Side-chain replacements in a nanobody designed against a Eubacterium HEAT repeat protein

Target sequence: MKHEKVEFTKINIYAVLYNLGRKEYFDNLVSMLNSKKYQNRNSVVNSLNDIANEDNKDMIINLLLEHKKKETAMSVIYTINDVIKEIEEMDDDDEESDE

Starting nanobody sequence: EVQLAESGGGLVEPGGSLRLSCAASGRIDGIILMGWGRQAPGKQRELVATIVDDGMKIYVDSVKGRFTISRDNAKNTVYLQMNSLKPEDTAVYYCNAARLLGYSSYELSWGQGTQVTVSS

Predicted starting complex, target first:
Amino acid sequence: MKHEKVEFTKINIYAVLYNLGRKEYFDNLVSMLNSKKYQNRNSVVNSLNDIANEDNKDMIINLLLEHKKKETAMSVIYTINDVIKEIEEMDDDDEESDE
Amino acid sequence: EVQLAESGGGLVEPGGSLRLSCAASGRIDGIILMGWGRQAPGKQRELVATIVDDGMKIYVDSVKGRFTISRDNAKNTVYLQMNSLKPEDTAVYYCNAARLLGYSSYELSWGQGTQVTVSS
Repeated sequence: MKHEKVEFTKINIYAVLYNLGRKEYFDNLVSMLNSKKYQNRNSVVNSLNDIANEDNKDMIINLLLEHKKKETAMSVIYTINDVIKEIEEMDDDDEESDE
Repeated sequence: EVQLAESGGGLVEPGGSLRLSCAASGRIDGIILMGWGRQAPGKQRELVATIVDDGMKIYVDSVKGRFTISRDNAKNTVYLQMNSLKPEDTAVYYCNAARLLGYSSYELSWGQGTQVTVSS
């Protein structure tokens, strides 16, 4: 099935499996950035935000910056910028040093 | 939300078999996978088996060839057939389900658990 609904389902399955501890599905999720439909590429970018944590955030940011160089859909580019900003801000809520 | 009800646990001798069942109810539209995790005393929960909505099955290596996951879509029920049970399979077994909520959003639910004890 080449329908974009099938690809959305796969993207979310890979994200769920990653969050459940099956880290080997990270590469499957990232591979969906090759989707011909910009809506699916947006879904991948948002799913990378969902799985982001202190252990993987630098890797995710680097992947997104590399993909942005070849991305042609402006909605995806804006989503990448927003997601990178959100991931970078994960540490800014550490109140120990600010209070 | 998804409500999950497990059954089928019990006490069995090494080499024996058990069949676990998990019925999903409530907000079951959009379930994209169901599966089983287990937690032995003093250990972290580990995934055991997952069945995806396209029928793909995923197992942890320690149970491959001994456990089989299956799903009855009409009943929204997932099963775990456990054969050749070993003492190291002793754990509380938890059913799980992931329900797609939107574009890149899902809800993960867990059941209450059912005890499986493999002992002479």

The target is a HEAT repeat domain-containing protein from Eubacterium sp. AF19-12LB, possibly a single domain of it. The site is largely helical, with one stretch running from F8 to L20, the nearby R22 and Y25, and a second stretch around S43, N46 and D50. The nanobody meets it with all three complementarity-determining regions (CDRs) and part of its framework. Numbering is sequential along each chain and follows no antibody scheme.

All structures and effects described here come from computational prediction, not measurement, and real binding may differ. Each step makes one or two replacements in the current lead, the best nanobody so far, and is compared with it.

1. The first step pairs L to Y at position 33 (CDR1) with V to I at position 52 (CDR2). L33 rests against target V16 and L17, and V52 against target I13. The prediction places the pair far below the current lead. No reliable bound arrangement emerges. Both replacements add bulk against a hydrophobic patch, so crowding is plausible, though either could be responsible.

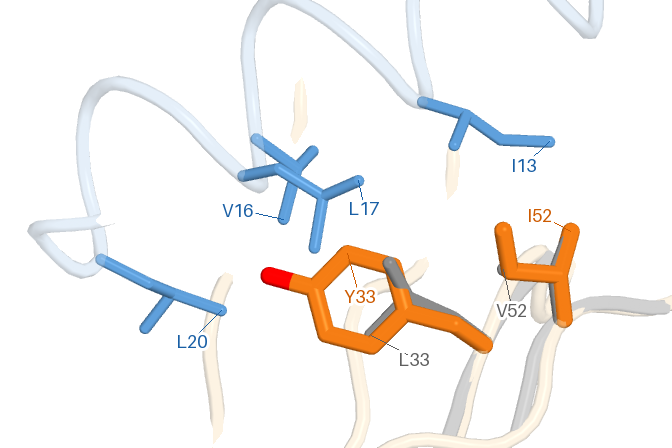
L to Y at 33 and V to I at 52, laid onto the earlier design's pose near target I13, V16, L17 and L20, with old side chains gray, new ones orange and target residues blue. Only one of the repeated predictions is pictured each time, with dashes for its possible hydrogen bonds; the text follows the consensus of the predictions, so the two can differ.

2. I to L at position 32 (CDR1) accompanies Y to W at position 106 (CDR3). I32 contacts target N12 and I13, while Y106 lies on target V16 and hydrogen-bonds to N19 and D50. The predicted effect is about neutral, and the lead stands. L32 keeps only N12, and W106 sits against V16 and N19 without the hydrogen bonds. The larger ring may compensate through packing.

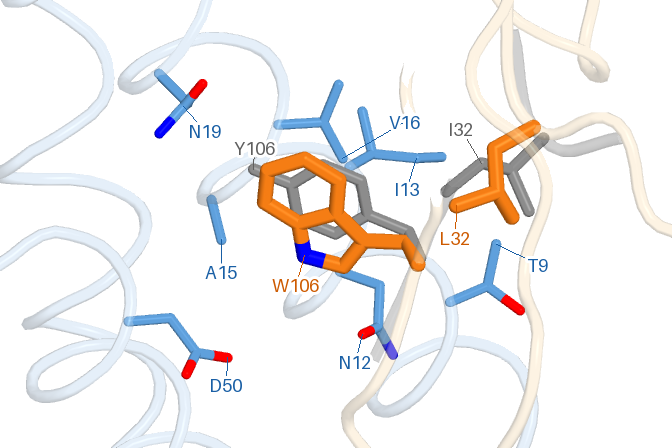
Y to W at 106 and I to L at 32, with target residues including N12, I13, V16, N19 and D50.

3. D to S at position 53 (CDR2) changes a residue that only grazes target T9 and I13. The variant's predicted affinity rises above that of the current lead, and it becomes the new lead. S53 retains just a faint contact with I13, so added contact does not explain the gain. Removing a charge beside a hydrophobic side chain may lower the cost of shedding water.

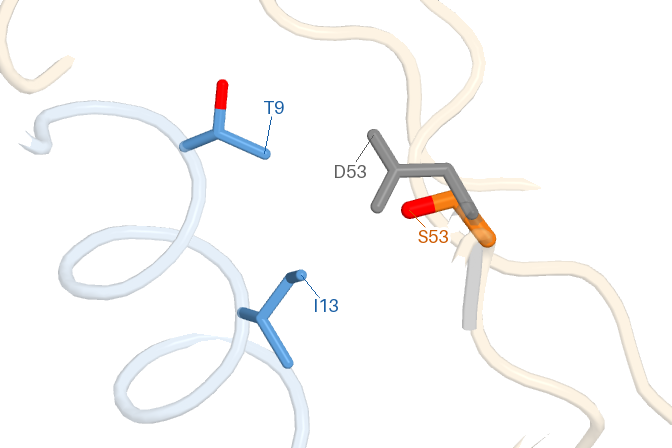
D to S at 53, with target T9 and I13.

4. L to P at position 100 (CDR3) replaces a side chain that leans on target N12. This amounts to a downgrade in predicted binding and is dropped. P100 hardly reaches N12, and the backbone of nanobody Y103 loses its hydrogen bond to that residue. The leucine probably helps hold the loop in register.

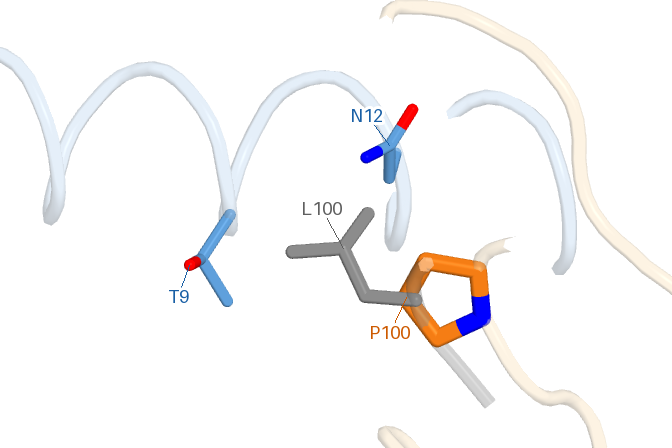
L to P at 100, with target T9 and N12.

5. I to A at position 32 is combined with M to S at position 56 (CDR2). In the current lead, I32 covers target T9, N12 and I13, whereas M56 only brushes target Y25. The pair is predicted to fall below the lead. A32 keeps I13 alone, and S56 has no lasting contact. In the nanobody's CDR3, L100 gains target T9, and the backbone bond to N12 passes from Y103 to G102. Lost bulk at 32 may let the loop shift, although the two replacements are not separated.

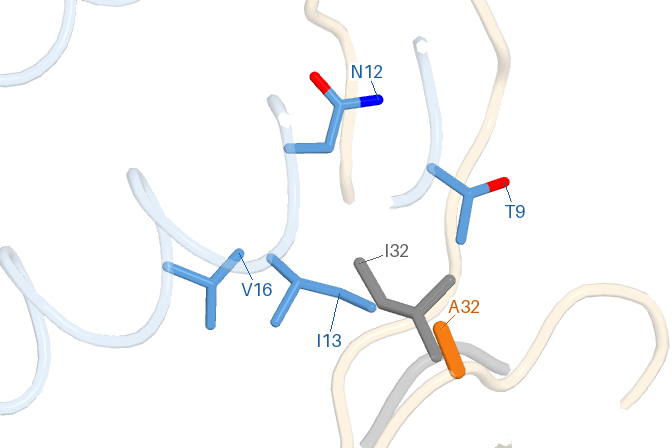
I to A at 32, with target T9, N12, I13 and V16.

6. I to F at position 58 (CDR2) alters a residue nestled against target L17, R22 and Y25. The computed effect on binding is unfavorable, so isoleucine stays. F58 holds L17 and Y25 but loses R22, while nanobody Y103 picks up target Q39. A flat ring seems to fit this corner less well than a branched aliphatic side chain.

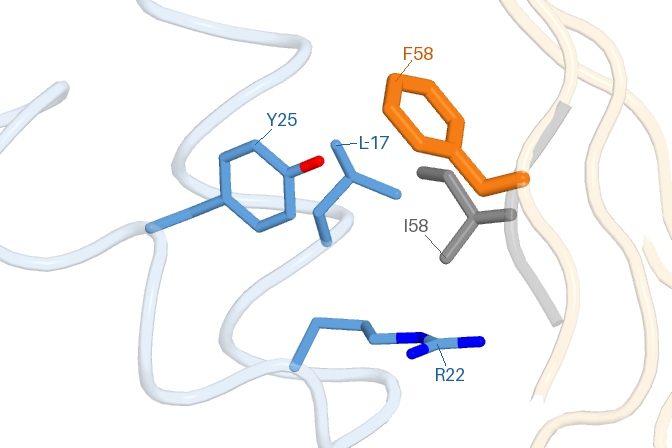
I to F at 58, with target L17, R22 and Y25.

7. S to G at position 104 (CDR3) removes a side chain that sits against target S43. Predicted affinity sinks below that of the current lead. G104 makes only glancing contact with target F8, N12 and S43, and the bond from the Y103 backbone to N12 disappears. Glycine offers no side chain and more backbone freedom, which probably loosens the loop.

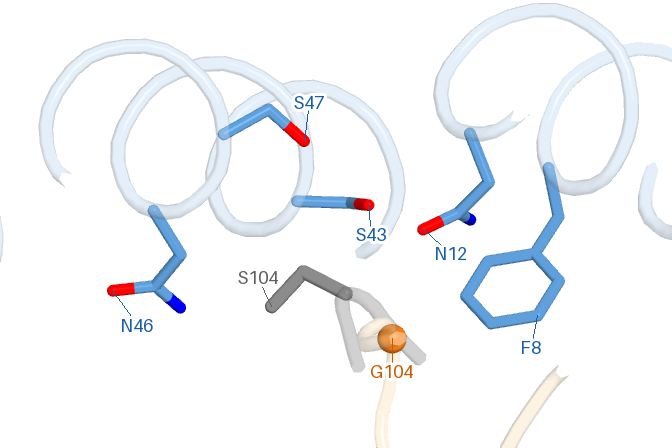
S to G at 104, with target F8, N12, S43, N46 and S47.

8. A to I at position 98 and Y to N at position 106 both lie in CDR3. Each original residue contacts target V16, and Y106 also lies against target D50 and hydrogen-bonds to it and to N19. The pair represents a large downgrade in predicted binding. The model finds no dependable placement for the nanobody. Crowding at 98, loss of the ring at 106, or both could be the cause.

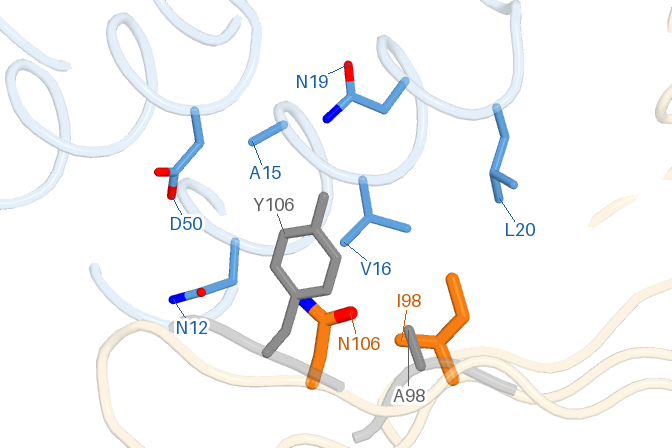
Y to N at 106 and A to I at 98, with target residues including V16, N19, L20 and D50.

9. S to R at position 104 puts a long, charged side chain where serine meets target S43. The model ranks it below the current lead. R104 lies against target N46 instead, and the Y103 backbone again loses N12. Since both shrinking and enlarging this residue cost that bond, serine's size appears to suit the loop's seating.

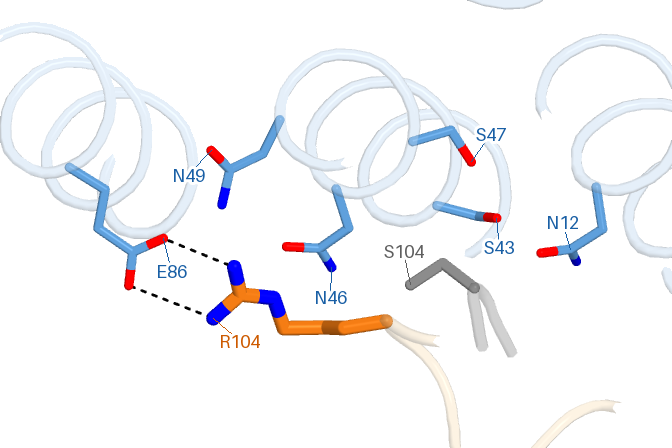
S to R at 104, with target residues including N12, S43, N46 and S47.

10. V to P at position 52 comes with Y to F at position 106. V52 contacts target I13, and Y106 contacts target V16 and D50, with hydrogen bonds to N19 and D50. There is little predicted effect, and neither is kept. P52 still meets I13, while F106 lies on target A15, V16 and D50 without hydrogen bonding. Nanobody L47 loses target R22, and I58 loses target Y25. Together with step 2, this suggests that the ring at 106 matters more than its hydroxyl.

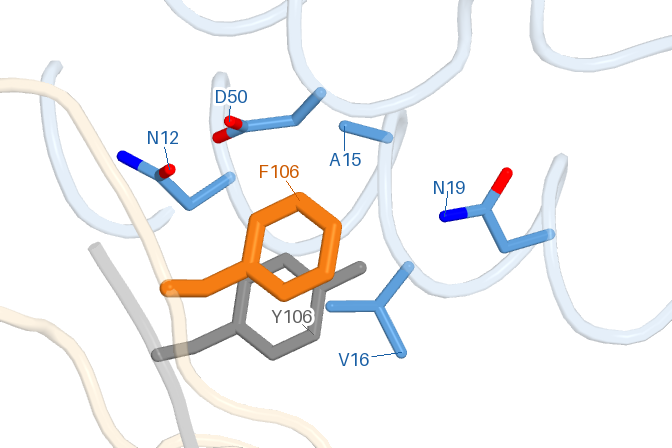
Y to F at 106, with target N12, A15, V16, N19 and D50.

11. G to K at position 102 (CDR3) joins Y to D at position 106. G102 only skims target N12, while Y106 spans target V16, N19 and D50. The variant's expected affinity drops below that of the current lead. K102 finds no stable partner, and D106 keeps only V16. Nanobody L100 gains target F8, but the Y103 backbone loses N12. A carboxylate near target D50 is probably repelled, though the lysine may contribute too.

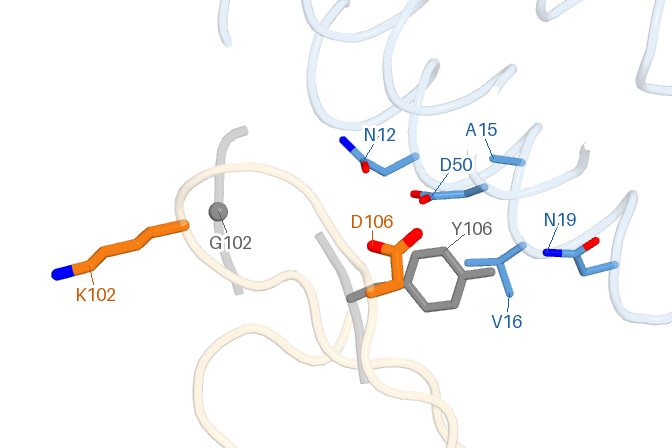
Y to D at 106 and G to K at 102, with target N12, A15, V16, N19 and D50.

12. V to D at position 52 is made with Y to P at position 103 (CDR3). V52 rests on target I13; Y103 rests on target F8, and its backbone hydrogen-bonds to target N12 and S43. The pair counts as an upgrade in predicted binding, and both replacements enter the lead. D52 and P103 preserve all these contacts, which therefore do not explain the gain. Proline may stiffen the loop in its bound shape, but neither replacement is tested alone.

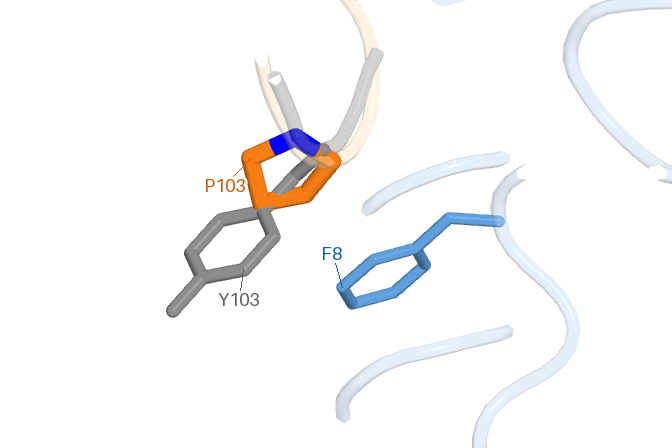
Y to P at 103, with target F8.

13. T to R at position 50 (CDR2) changes a residue in marginal contact with target L17. The prediction puts it far below the current lead. No convincing complex forms in the model. There is probably too little room for a long, charged side chain against this hydrophobic surface.

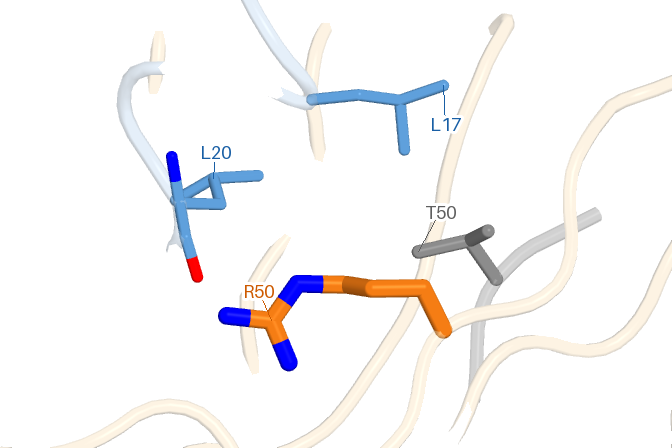
T to R at 50, with target L17 and L20.

14. S to P at position 104 replaces a serine that now touches target S43 and N46. The predicted effect is strongly unfavorable. P104 keeps N46 alone, and the backbone of nanobody P103 loses its bonds to both target N12 and S43. A second consecutive proline probably forces the loop out of the shape that serine permits.

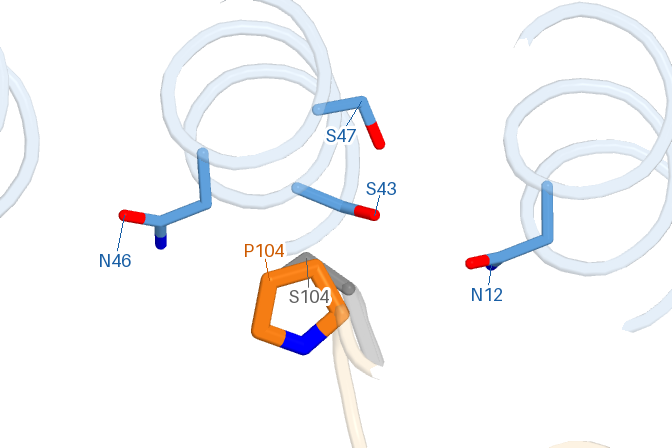
S to P at 104, with target N12, S43, N46 and S47.

15. I to L at position 32 returns, now with S to K at position 105 (CDR3). I32 lies across target T9, N12 and I13, and S105 touches N12 lightly. Predicted affinity falls far below that of the current lead. The model cannot settle on a binding position. Leucine was tolerated in step 2, so suspicion falls on the bulky lysine near N12, although the background and partner replacement differ.

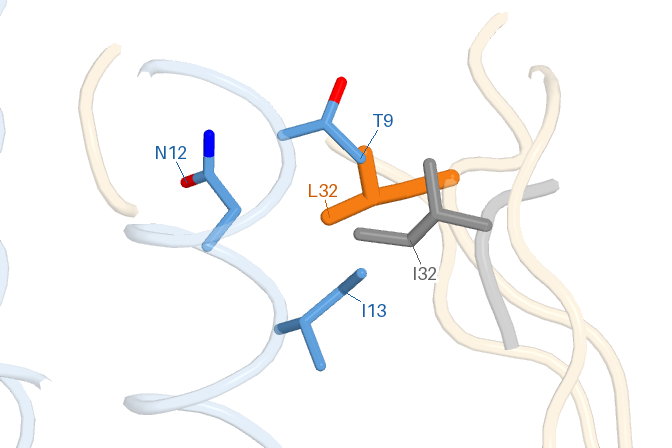
I to L at 32, with target T9, N12 and I13.

16. L to T at position 100 places a small polar residue where leucine presses on target N12. This is a downgrade in modelled binding and is set aside. T100 hydrogen-bonds to N12, as does the backbone of nanobody G102, but the P103 backbone no longer does. As with proline, losing leucine's bulk seems to shift the loop, and the new bonds do not make up for it.

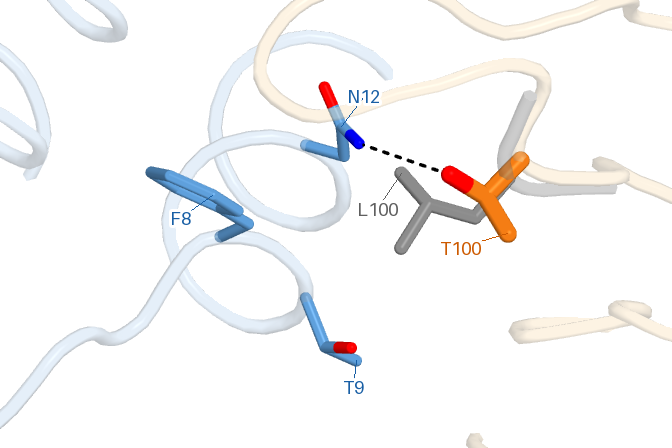
L to T at 100, with target F8, T9 and N12.

17. G to N at position 30 (CDR1) is paired with M to E at position 56. Neither original residue has a persistent contact with the target. The prediction places the pair above the current lead, and both are carried forward. N30 and E56 likewise stay clear of the target, and nanobody L33 loses target V16. The contacts do not account for the gain, which cannot be assigned to either replacement.

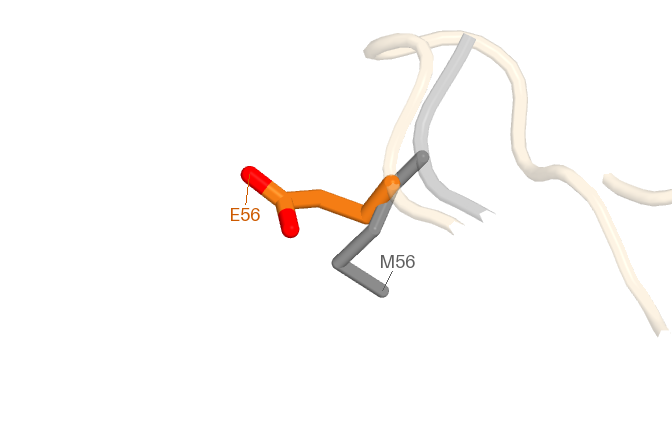
M to E at 56, with no target residue close enough to be drawn.

18. I to T at position 32 keeps the branched shape of the residue covering target T9, N12 and I13, but makes it smaller and polar. The computed effect is strongly unfavorable. T32 retains T9 and I13 but loses N12. Nanobody L33 regains target V16 and Y106 gains N12, yet S104 loses its hydrogen bonds to the side chain and backbone of target S43, and the S105 backbone loses its bond to N12. Hydrophobic bulk at 32 apparently supports the neighboring CDR3 bonds.

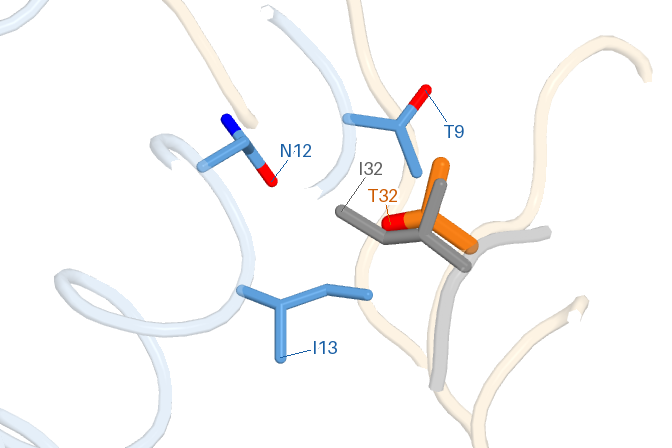
I to T at 32, with target T9, N12 and I13.

19. I to L at position 32 is combined with N to D at position 96 (CDR3). I32 contacts target T9, N12 and I13, while N96 just reaches target L20. The variant's predicted affinity sinks far below that of the current lead. L32 keeps all three contacts, nanobody L33 regains target V16, and D96 has no consistent contact. These small changes do not explain the loss. A charge near hydrophobic L20 may be costly, but the leucine cannot be ruled out.

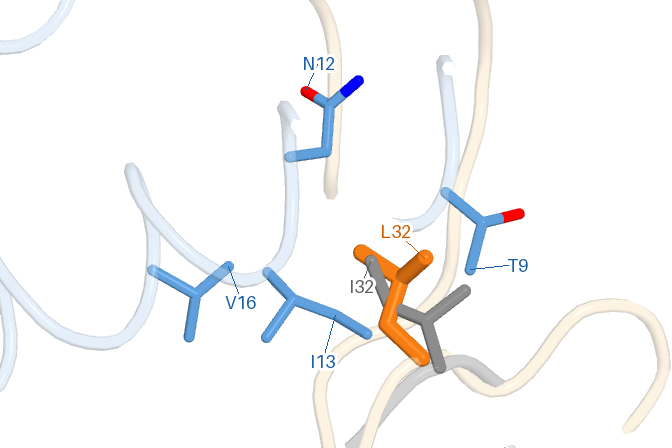
I to L at 32, with target T9, N12, I13 and V16.

The best design overall is the lead from step 17. It carries G to N at 30, V to D at 52, D to S at 53, M to E at 56 and Y to P at 103. Its modelled interface is confident, and its predicted binding is far better than that of the starting nanobody.

Final nanobody sequence: EVQLAESGGGLVEPGGSLRLSCAASGRIDNIILMGWGRQAPGKQRELVATIDSDGEKIYVDSVKGRFTISRDNAKNTVYLQMNSLKPEDTAVYYCNAARLLGPSSYELSWGQGTQVTVSS

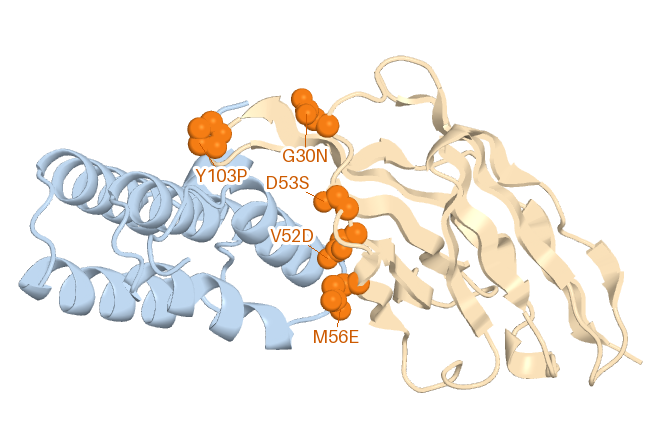
The whole final complex, with the target pale blue, the nanobody pale orange and side chains that differ from the start as orange spheres.

The predictions favor a binder that covers the target's hydrophobic surface with closely fitted, mostly nonpolar side chains. Nanobody I32 lies over target T9, N12 and I13; L33 and I58 meet L17; A98 meets V16; and L47, L108 and W110 surround L20. At the edges, the Y59 backbone hydrogen-bonds to target R22, and position 52 accommodates aspartate against I13. Uncharged serine is preferred to aspartate at 53.

They also favor a CDR3 seated precisely on target N12 and S43. This calls for leucine at 100, serine at 104 for its hydrogen bonds to S43, and backbone bonds from positions 103 and 105, with proline well accommodated at 103. Every variant seen to lose the bond from 103 to N12 has weaker predicted binding. Position 106 appears to need an aromatic ring over target V16, with tyrosine adding bonds to N19 and D50.

The predictions argue against threonine at 32, arginine at 50, phenylalanine at 58, proline or threonine at 100, and glycine, arginine or proline at 104. With less certainty, because these changes come only in pairs, they also discourage alanine at 32, added bulk at 33 or 98, aspartate at 96, lysine at 102 or 105, and small polar residues at 106.